# Refining a minibinder against a streptococcal bacteriocin immunity protein

The surface that this binder covers on a *Streptococcus* bacteriocin immunity protein is built from helices and neighboring loops, with hydrophobic side chains lying among polar and positively charged ones. The binder, a 91-residue miniprotein, meets it with three helices.

Target sequence: MTYEKYFTAVLNDVDVKKDKPLYTIFLKAFTEYQKNQDDAIIARIAHEVSLHLMTNKYKAPQSVVDFMLLGQKELTKIRGKGSFLKMLAMSIANMR

Starting binder sequence: SPEIKKILLLIAIILAFFVDDLPEEEAEKIDKFLSEKGKKVVEKILKNLKDPKELEKKAIDFFEKLAKAPSKEVLKLIKEFVKELEELADQ

The two are predicted to dock like this:
């Protein structure tokens, strides 16, 4: 499965563009993803974004939230281990 | 509230990444606590809280503390945060 649309959604988001450090994180990651086609980059970048948000304002537009949720799913695949927090995040994402 | 749902989701996702980096011993204690309390507090906030700014302020303060905390202090901070969210939901 290709995840290019998740990168283009965050890079086109006006709120991401306003946050230059965040935009730079995603742009660099997209460039690397296009060269390597390595889905593990998504998990690594979602982790880096989580650290940025944790220390700067933690606010994020929906495009970033969607990317980070994808990153959690990819990390679970790589590590083969779930947690209640990951299941809780998925549950919240599906609430109406 | 869609805004409150997004803030709760972001809190859960960021915390999941943070806890994944902790020693397994501490991560297991946190997972057990949240399996007992986490869903209930999320449901209370979604049902009762009207102003997303109050949740946002609590989350910012929590994550600022979390970023500086040694791993053995993280469970205590999470318990305090959950209590604050319960109080916020009961207003």
């Amino acid at each position: 499965m290709t995840y290019e649309k998740y990168f283009t959604a965050v890079l086109n988001d006006v709120d991401v563009k306003k946050d230059k450090p965040l935009y730079t994180i995603f742009l660099k990651a997209f460039t690397e993803y296009q060269k390597n086609q390595d889905d593990a980059i998504i998990a690594r970048i979602a982790h880096e974004v989580s650290l940025h948000l944790m220390t700067n304002k933690y606010k994020a537009p929906q495009s970033v939230v969607d990317f980070m949720l994808l990153g959690q799913k990819e990390l679970t695949k790589i590590r083969g281990k779930g947690s209640f927090l990951k299941m809780l995040a998925m549950s919240i994402a599906n609430m109406r | 509230s869609p805004e409150i749902k997004k803030i709760l989701l972001l809190i859960a996702i960021i915390l999941a990444f943070f806890v994944d980096d902790l020693p397994e011993e501490e991560a297991e204690k946190i997972d057990k606590f949240l399996s007992e309390k986490g869903k209930k507090v999320v449901e209370k906030i979604l049902k009762n809280l009207k102003d997303p700014k109050e949740l946002e302020k609590k989350a910012i303060d929590f994550f600022e503390k979390l970023a500086k905390a040694p791993s053995k202090e993280v469970l205590k901070l999470i318990k305090e945060f959950v209590k604050e969210l319960e109080e916020l939901a009961d207003q």

All structures and effects on binding described here are computed rather than measured. Each trial is compared with the baseline, the best design up to that point. Target residues are identified as such, and all others belong to the binder.

## Trial 1: E56V

Computationally, the binder carrying E56V binds less favorably than the baseline. Glu56, in helix 3, forms a salt bridge with target Lys59, whereas valine only grazes target Lys57. Losing the charge pair probably explains the decline, and Glu56 stays.

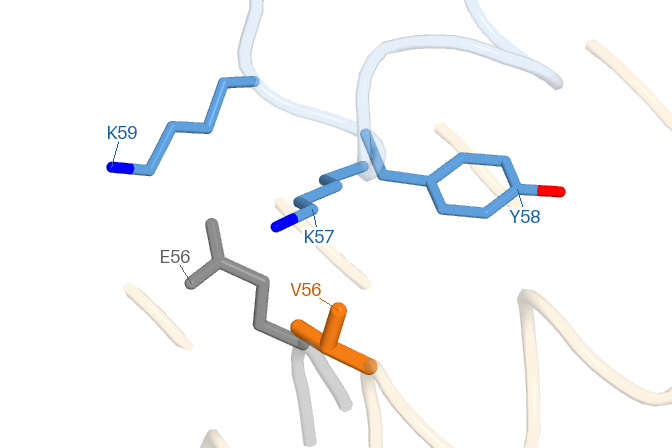
E56V, with the old side chain in gray, the new one in orange, and target Lys57, Tyr58 and Lys59 in blue. Here and below, any dashes link polar atoms that lie close in one sampled model; the text goes by what most predictions agree on, which may be fewer bonds.

## Trial 2: I60T

After I60T, the binder is predicted to hold the target about as tightly as the baseline does. Both side chains rest against target Tyr58 from helix 3, suggesting that this contact tolerates a smaller, more polar residue. The baseline is unchanged.

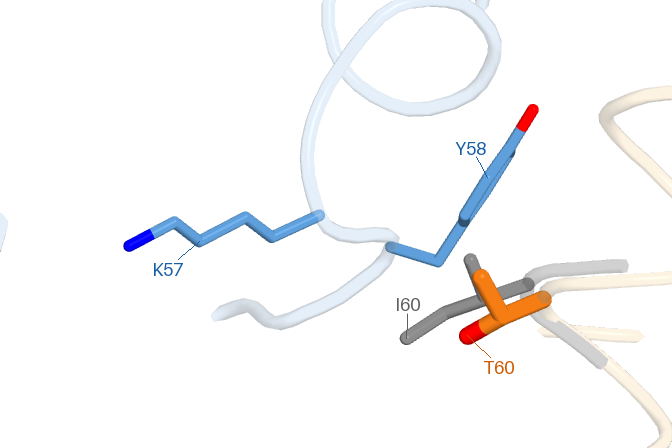
I60T beside target Lys57 and Tyr58.

## Trial 3: A59G/L66W

The helix 3 pair A59G/L66W hurts predicted binding. Glycine exchanges the packing of Ala59 against target Tyr58 for a backbone hydrogen bond, while tryptophan loses the contact of Leu66 with target Met54 and finds no steady partner. Glycine also tends to destabilize helices. Either substitution could be responsible, and neither is kept.

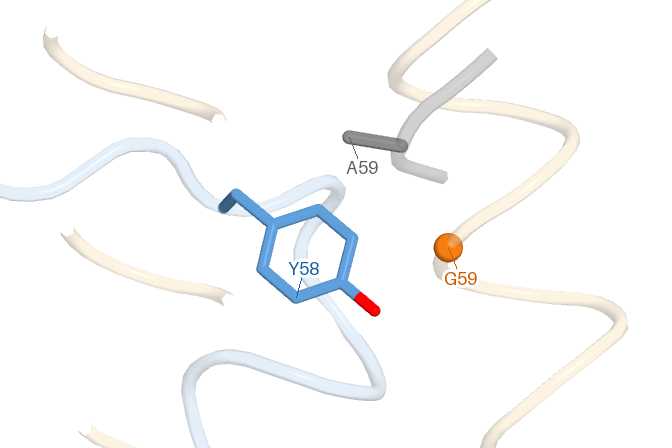
A59G beside target Tyr58.

## Trial 4: A16H

The prediction marks A16H as probably a far better binder. Ala16, in helix 1, scarcely reaches target Gln72, Leu85 and Lys86. Histidine fits against these residues, extends to target Leu75 and Ser83, and forms a hydrogen bond with target Gln72.

The imidazole ring offers both a flat packing surface and polar nitrogens, so it appears to fill an underused space with chemistry that suits the mixed lining. This design becomes the baseline.

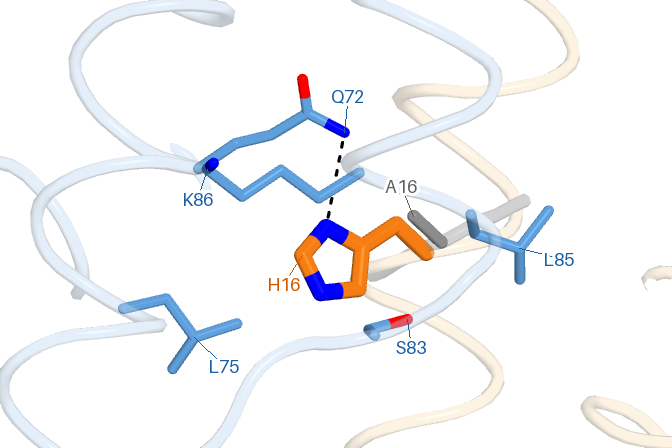
A16H among target Gln72, Leu75, Ser83, Leu85 and Lys86.

## Trial 5: A12V

With A12V, computed binding compares unfavorably with the baseline. Ala12, in helix 1, lies against target Leu88 and Ala89, and valine additionally reaches target Leu85 and Ile92. Meanwhile, the contacts of His16 shift and Glu24 loses a salt bridge to target Lys81. The branched side chain may crowd a closely fitted spot, so touching more residues need not help. Ala12 stays.

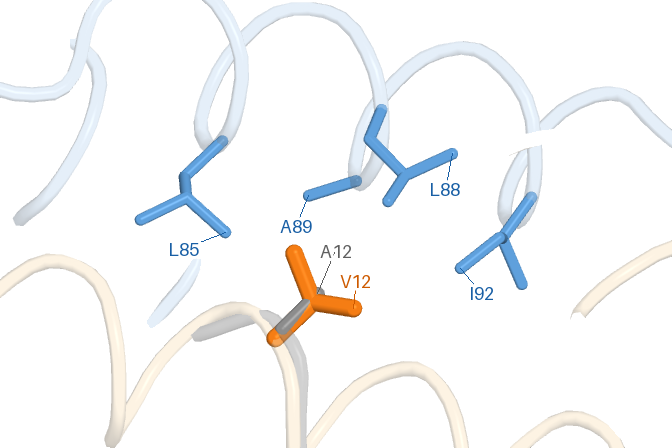
A12V with target Leu85, Leu88, Ala89 and Ile92.

## Trial 6: D20E

After D20E, the modelled binder holds on more loosely than the baseline does. Either acid at this helix 1 position touches target Leu75 and pairs with target Arg79. With glutamate, however, His16 loses contact with target Leu75, and Asp21 loses its packing against target His47. The extra methylene may unsettle its neighbors, and Asp20 is retained.

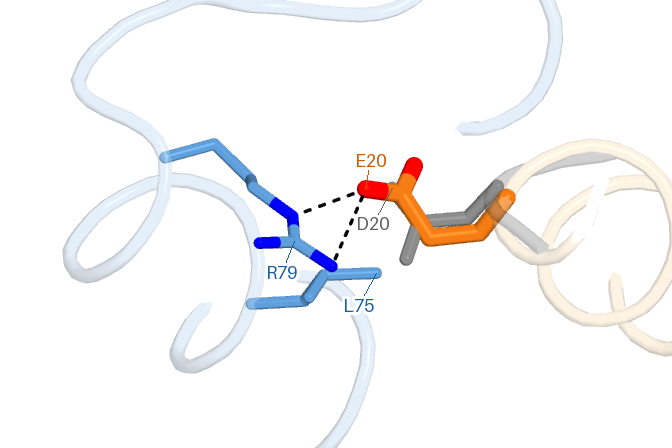
D20E beside target Leu75 and Arg79.

## Trial 7: L10R/A12V

Together, L10R/A12V weaken predicted binding. Arg10, in helix 1, preserves leucine's contacts with target Tyr58, Ala60 and Val65 but gains no salt bridge, and Val12 again extends to target Leu85 and Ile92. Since A12V is unfavorable alone, the effect of arginine remains uncertain. Both are discarded.

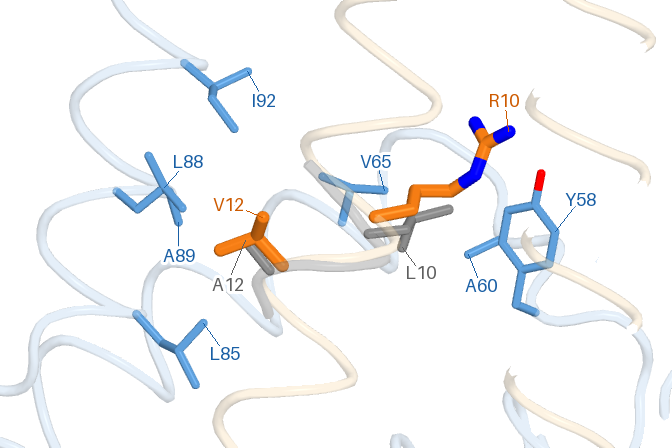
L10R/A12V with target Tyr58, Ala60, Val65, Leu85, Leu88, Ala89 and Ile92.

## Trial 8: I14S

I14S is expected to give a far worse binder. From helix 1, Ile14 nestles among target Ser50, Leu53, Met54 and Tyr58, of which serine reaches only the tyrosine. Nearby Phe17 also loses contact with target Ser50 and Met68. A small polar side chain seems unable to cover this largely hydrophobic patch, and Ile14 stays.

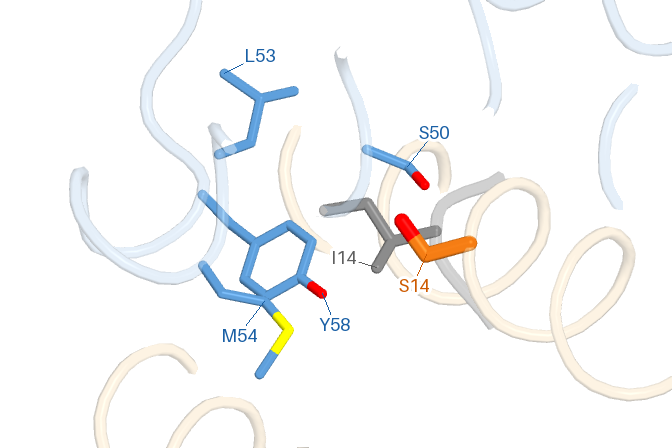
I14S among target Ser50, Leu53, Met54 and Tyr58.

## Trial 9: I7W/S35N

Computationally, the I7W/S35N binder binds less well than the baseline. Position 7, in helix 1, still touches target Tyr58, and position 35, in helix 2, still touches target Phe84. Ile60 loses its contact with target Tyr58, perhaps displaced by the bulky tryptophan, but the contacts offer no firm explanation. Neither substitution is kept.

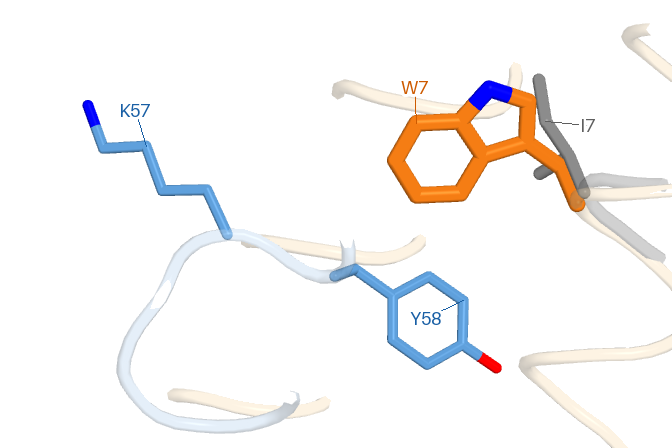
I7W beside target Lys57 and Tyr58.

## Trial 10: L46Y/I60E

After L46Y/I60E, the binder is predicted to grip the target more tightly than the baseline does. In helix 2, Tyr46 keeps leucine's contact with target Met95, and adds packing against target Arg96 and a hydrogen bond to its backbone. Glu60 keeps isoleucine's contact with target Tyr58 and reaches target Lys57, where a negative charge may be welcome, although no salt bridge appears.

Either substitution or both could supply the gain, and they enter the new baseline together.

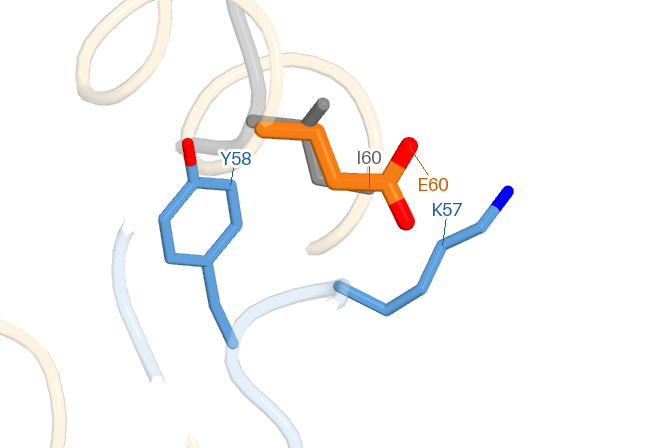
I60E beside target Lys57 and Tyr58.

## Trial 11: D20E/E24D

The combination D20E/E24D hurts computed binding. Glu20 maintains the salt bridge to target Arg79, but His16 again loses target Leu75. In helix 2, Glu24 only brushes target Lys81, and the shorter aspartate has no stable contact. D20E alone could account for the decline, and the baseline stands.

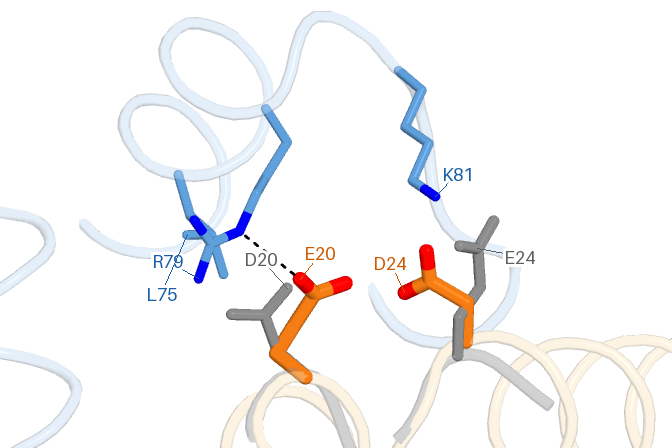
D20E/E24D with target Leu75, Arg79 and Lys81.

## Trial 12: H16A

The reversion H16A is predicted to make a far worse binder. Alanine gives up the hydrogen bond to target Gln72 and the ring's packing, leaving only faint contacts with target Gln72, Leu85 and Lys86. This mirrors trial 4 and supports the importance of His16, which is retained.

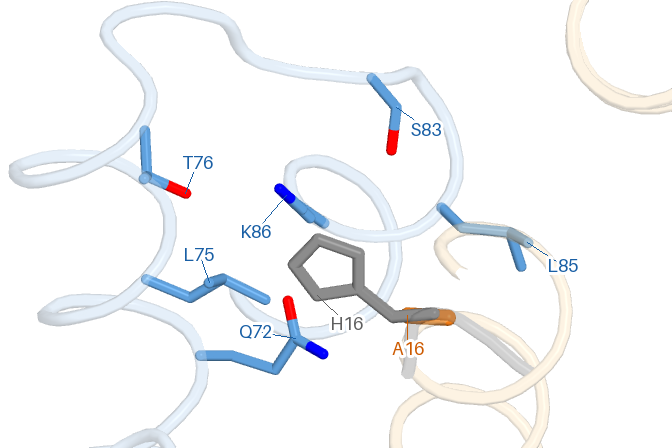
H16A among target Gln72, Leu75, Thr76, Ser83, Leu85 and Lys86.

## Trial 13: D21E

In the computation, the binder carrying D21E binds comparably to the baseline. Asp21, in helix 1, both touches target His47 and hydrogen bonds to it, while glutamate keeps only the packing. That hydrogen bond therefore seems to contribute little. The substitution is not adopted.

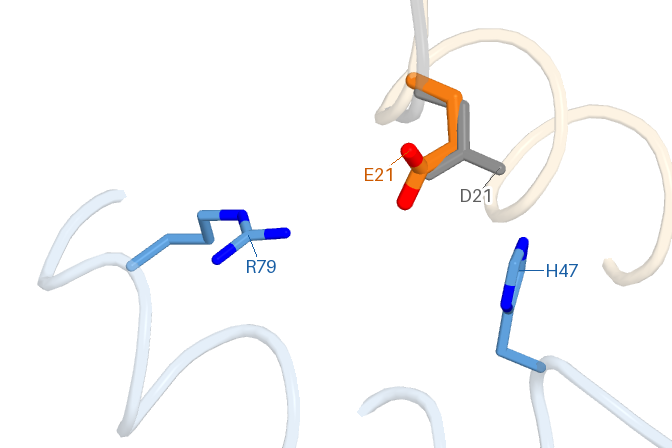
D21E with target His47 and Arg79.

## Trial 14: A12V/E24D

After A12V/E24D, the predicted hold on the target is looser than the baseline's. Val12 once more adds contacts with target Leu85 and Ile92, and this time Asp24 turns a glancing contact with target Lys81 into a salt bridge. Any benefit from that pairing apparently fails to offset the valine, and both are set aside.

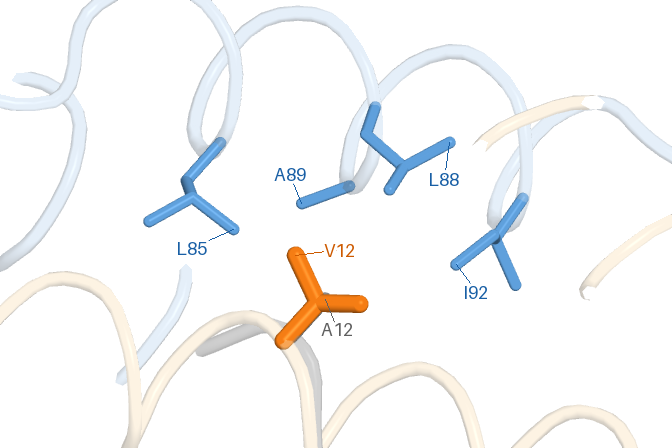
A12V among target Leu85, Leu88, Ala89 and Ile92.

## Trial 15: Y46R

Y46R weakens modelled binding. Arginine preserves the contact with target Met95 and the hydrogen bond to the backbone of target Arg96, but loses tyrosine's packing against the latter. The aromatic ring may matter, or the two arginines may repel each other. Tyr46 stays, although this comparison does not establish its share of the gain in trial 10.

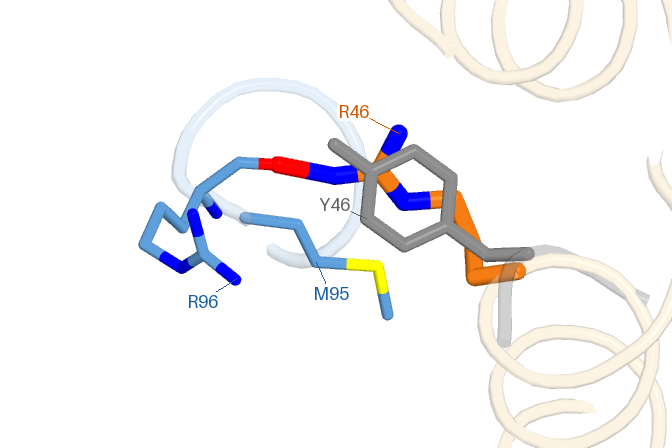
Y46R beside target Met95 and Arg96.

## Trial 16: K5R

By prediction, K5R is probably a neutral change. Lys5, in helix 1, lies along target Ile92, Ala93 and Met95 and hydrogen bonds to the backbone of the latter two. Arginine loses the interactions with target Ala93 but keeps the rest, so either long, basic side chain appears adequate. Lys5 remains.

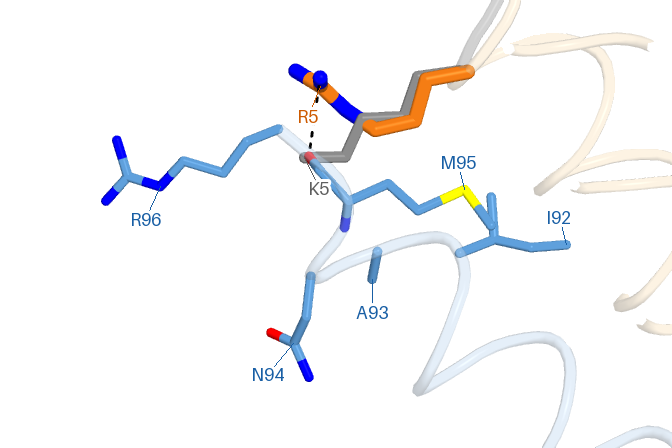
K5R with target Ile92, Ala93, Asn94, Met95 and Arg96.

## The final design: A16H/L46Y/I60E

The best design overall comes from trial 10 and carries A16H/L46Y/I60E. It is predicted to bind far better than the starting design, and its interface is modelled with confidence.

Final binder sequence: SPEIKKILLLIAIILHFFVDDLPEEEAEKIDKFLSEKGKKVVEKIYKNLKDPKELEKKAEDFFEKLAKAPSKEVLKLIKEFVKELEELADQ

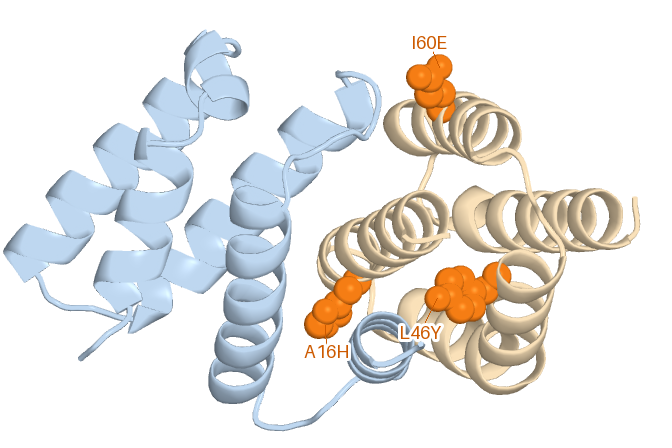
The final complex, with the target in pale blue, the binder in pale orange, and the side chains of A16H/L46Y/I60E as orange spheres.

## What this target wants from a binder

The predictions favor an interface centered on helix 1, where positions 14 and 16 show the largest effects. Position 14 calls for a substantial hydrophobic side chain, such as isoleucine, against target Leu53 and Met54. Position 16 favors histidine, which combines packing with a hydrogen bond to target Gln72. Leu9, Ile13 and Phe17 also make broad contacts, although no trial varies them.

Around this core, the predictions prefer a small alanine at 12, aspartate at 20 for target Arg79, and glutamate at 56 for target Lys59. Tyrosine at 46 together with glutamate at 60 is also favored, while positions 5 and 21 tolerate the conservative substitutions tried.

The changes to avoid are serine at 14, alanine at 16, branched bulk at 12, a longer acid at 20, valine in place of the acid at 56, and arginine at 46. Added size is favored where a side chain appears to have room and suitable partners, but extra contacts alone do not ensure better predicted binding.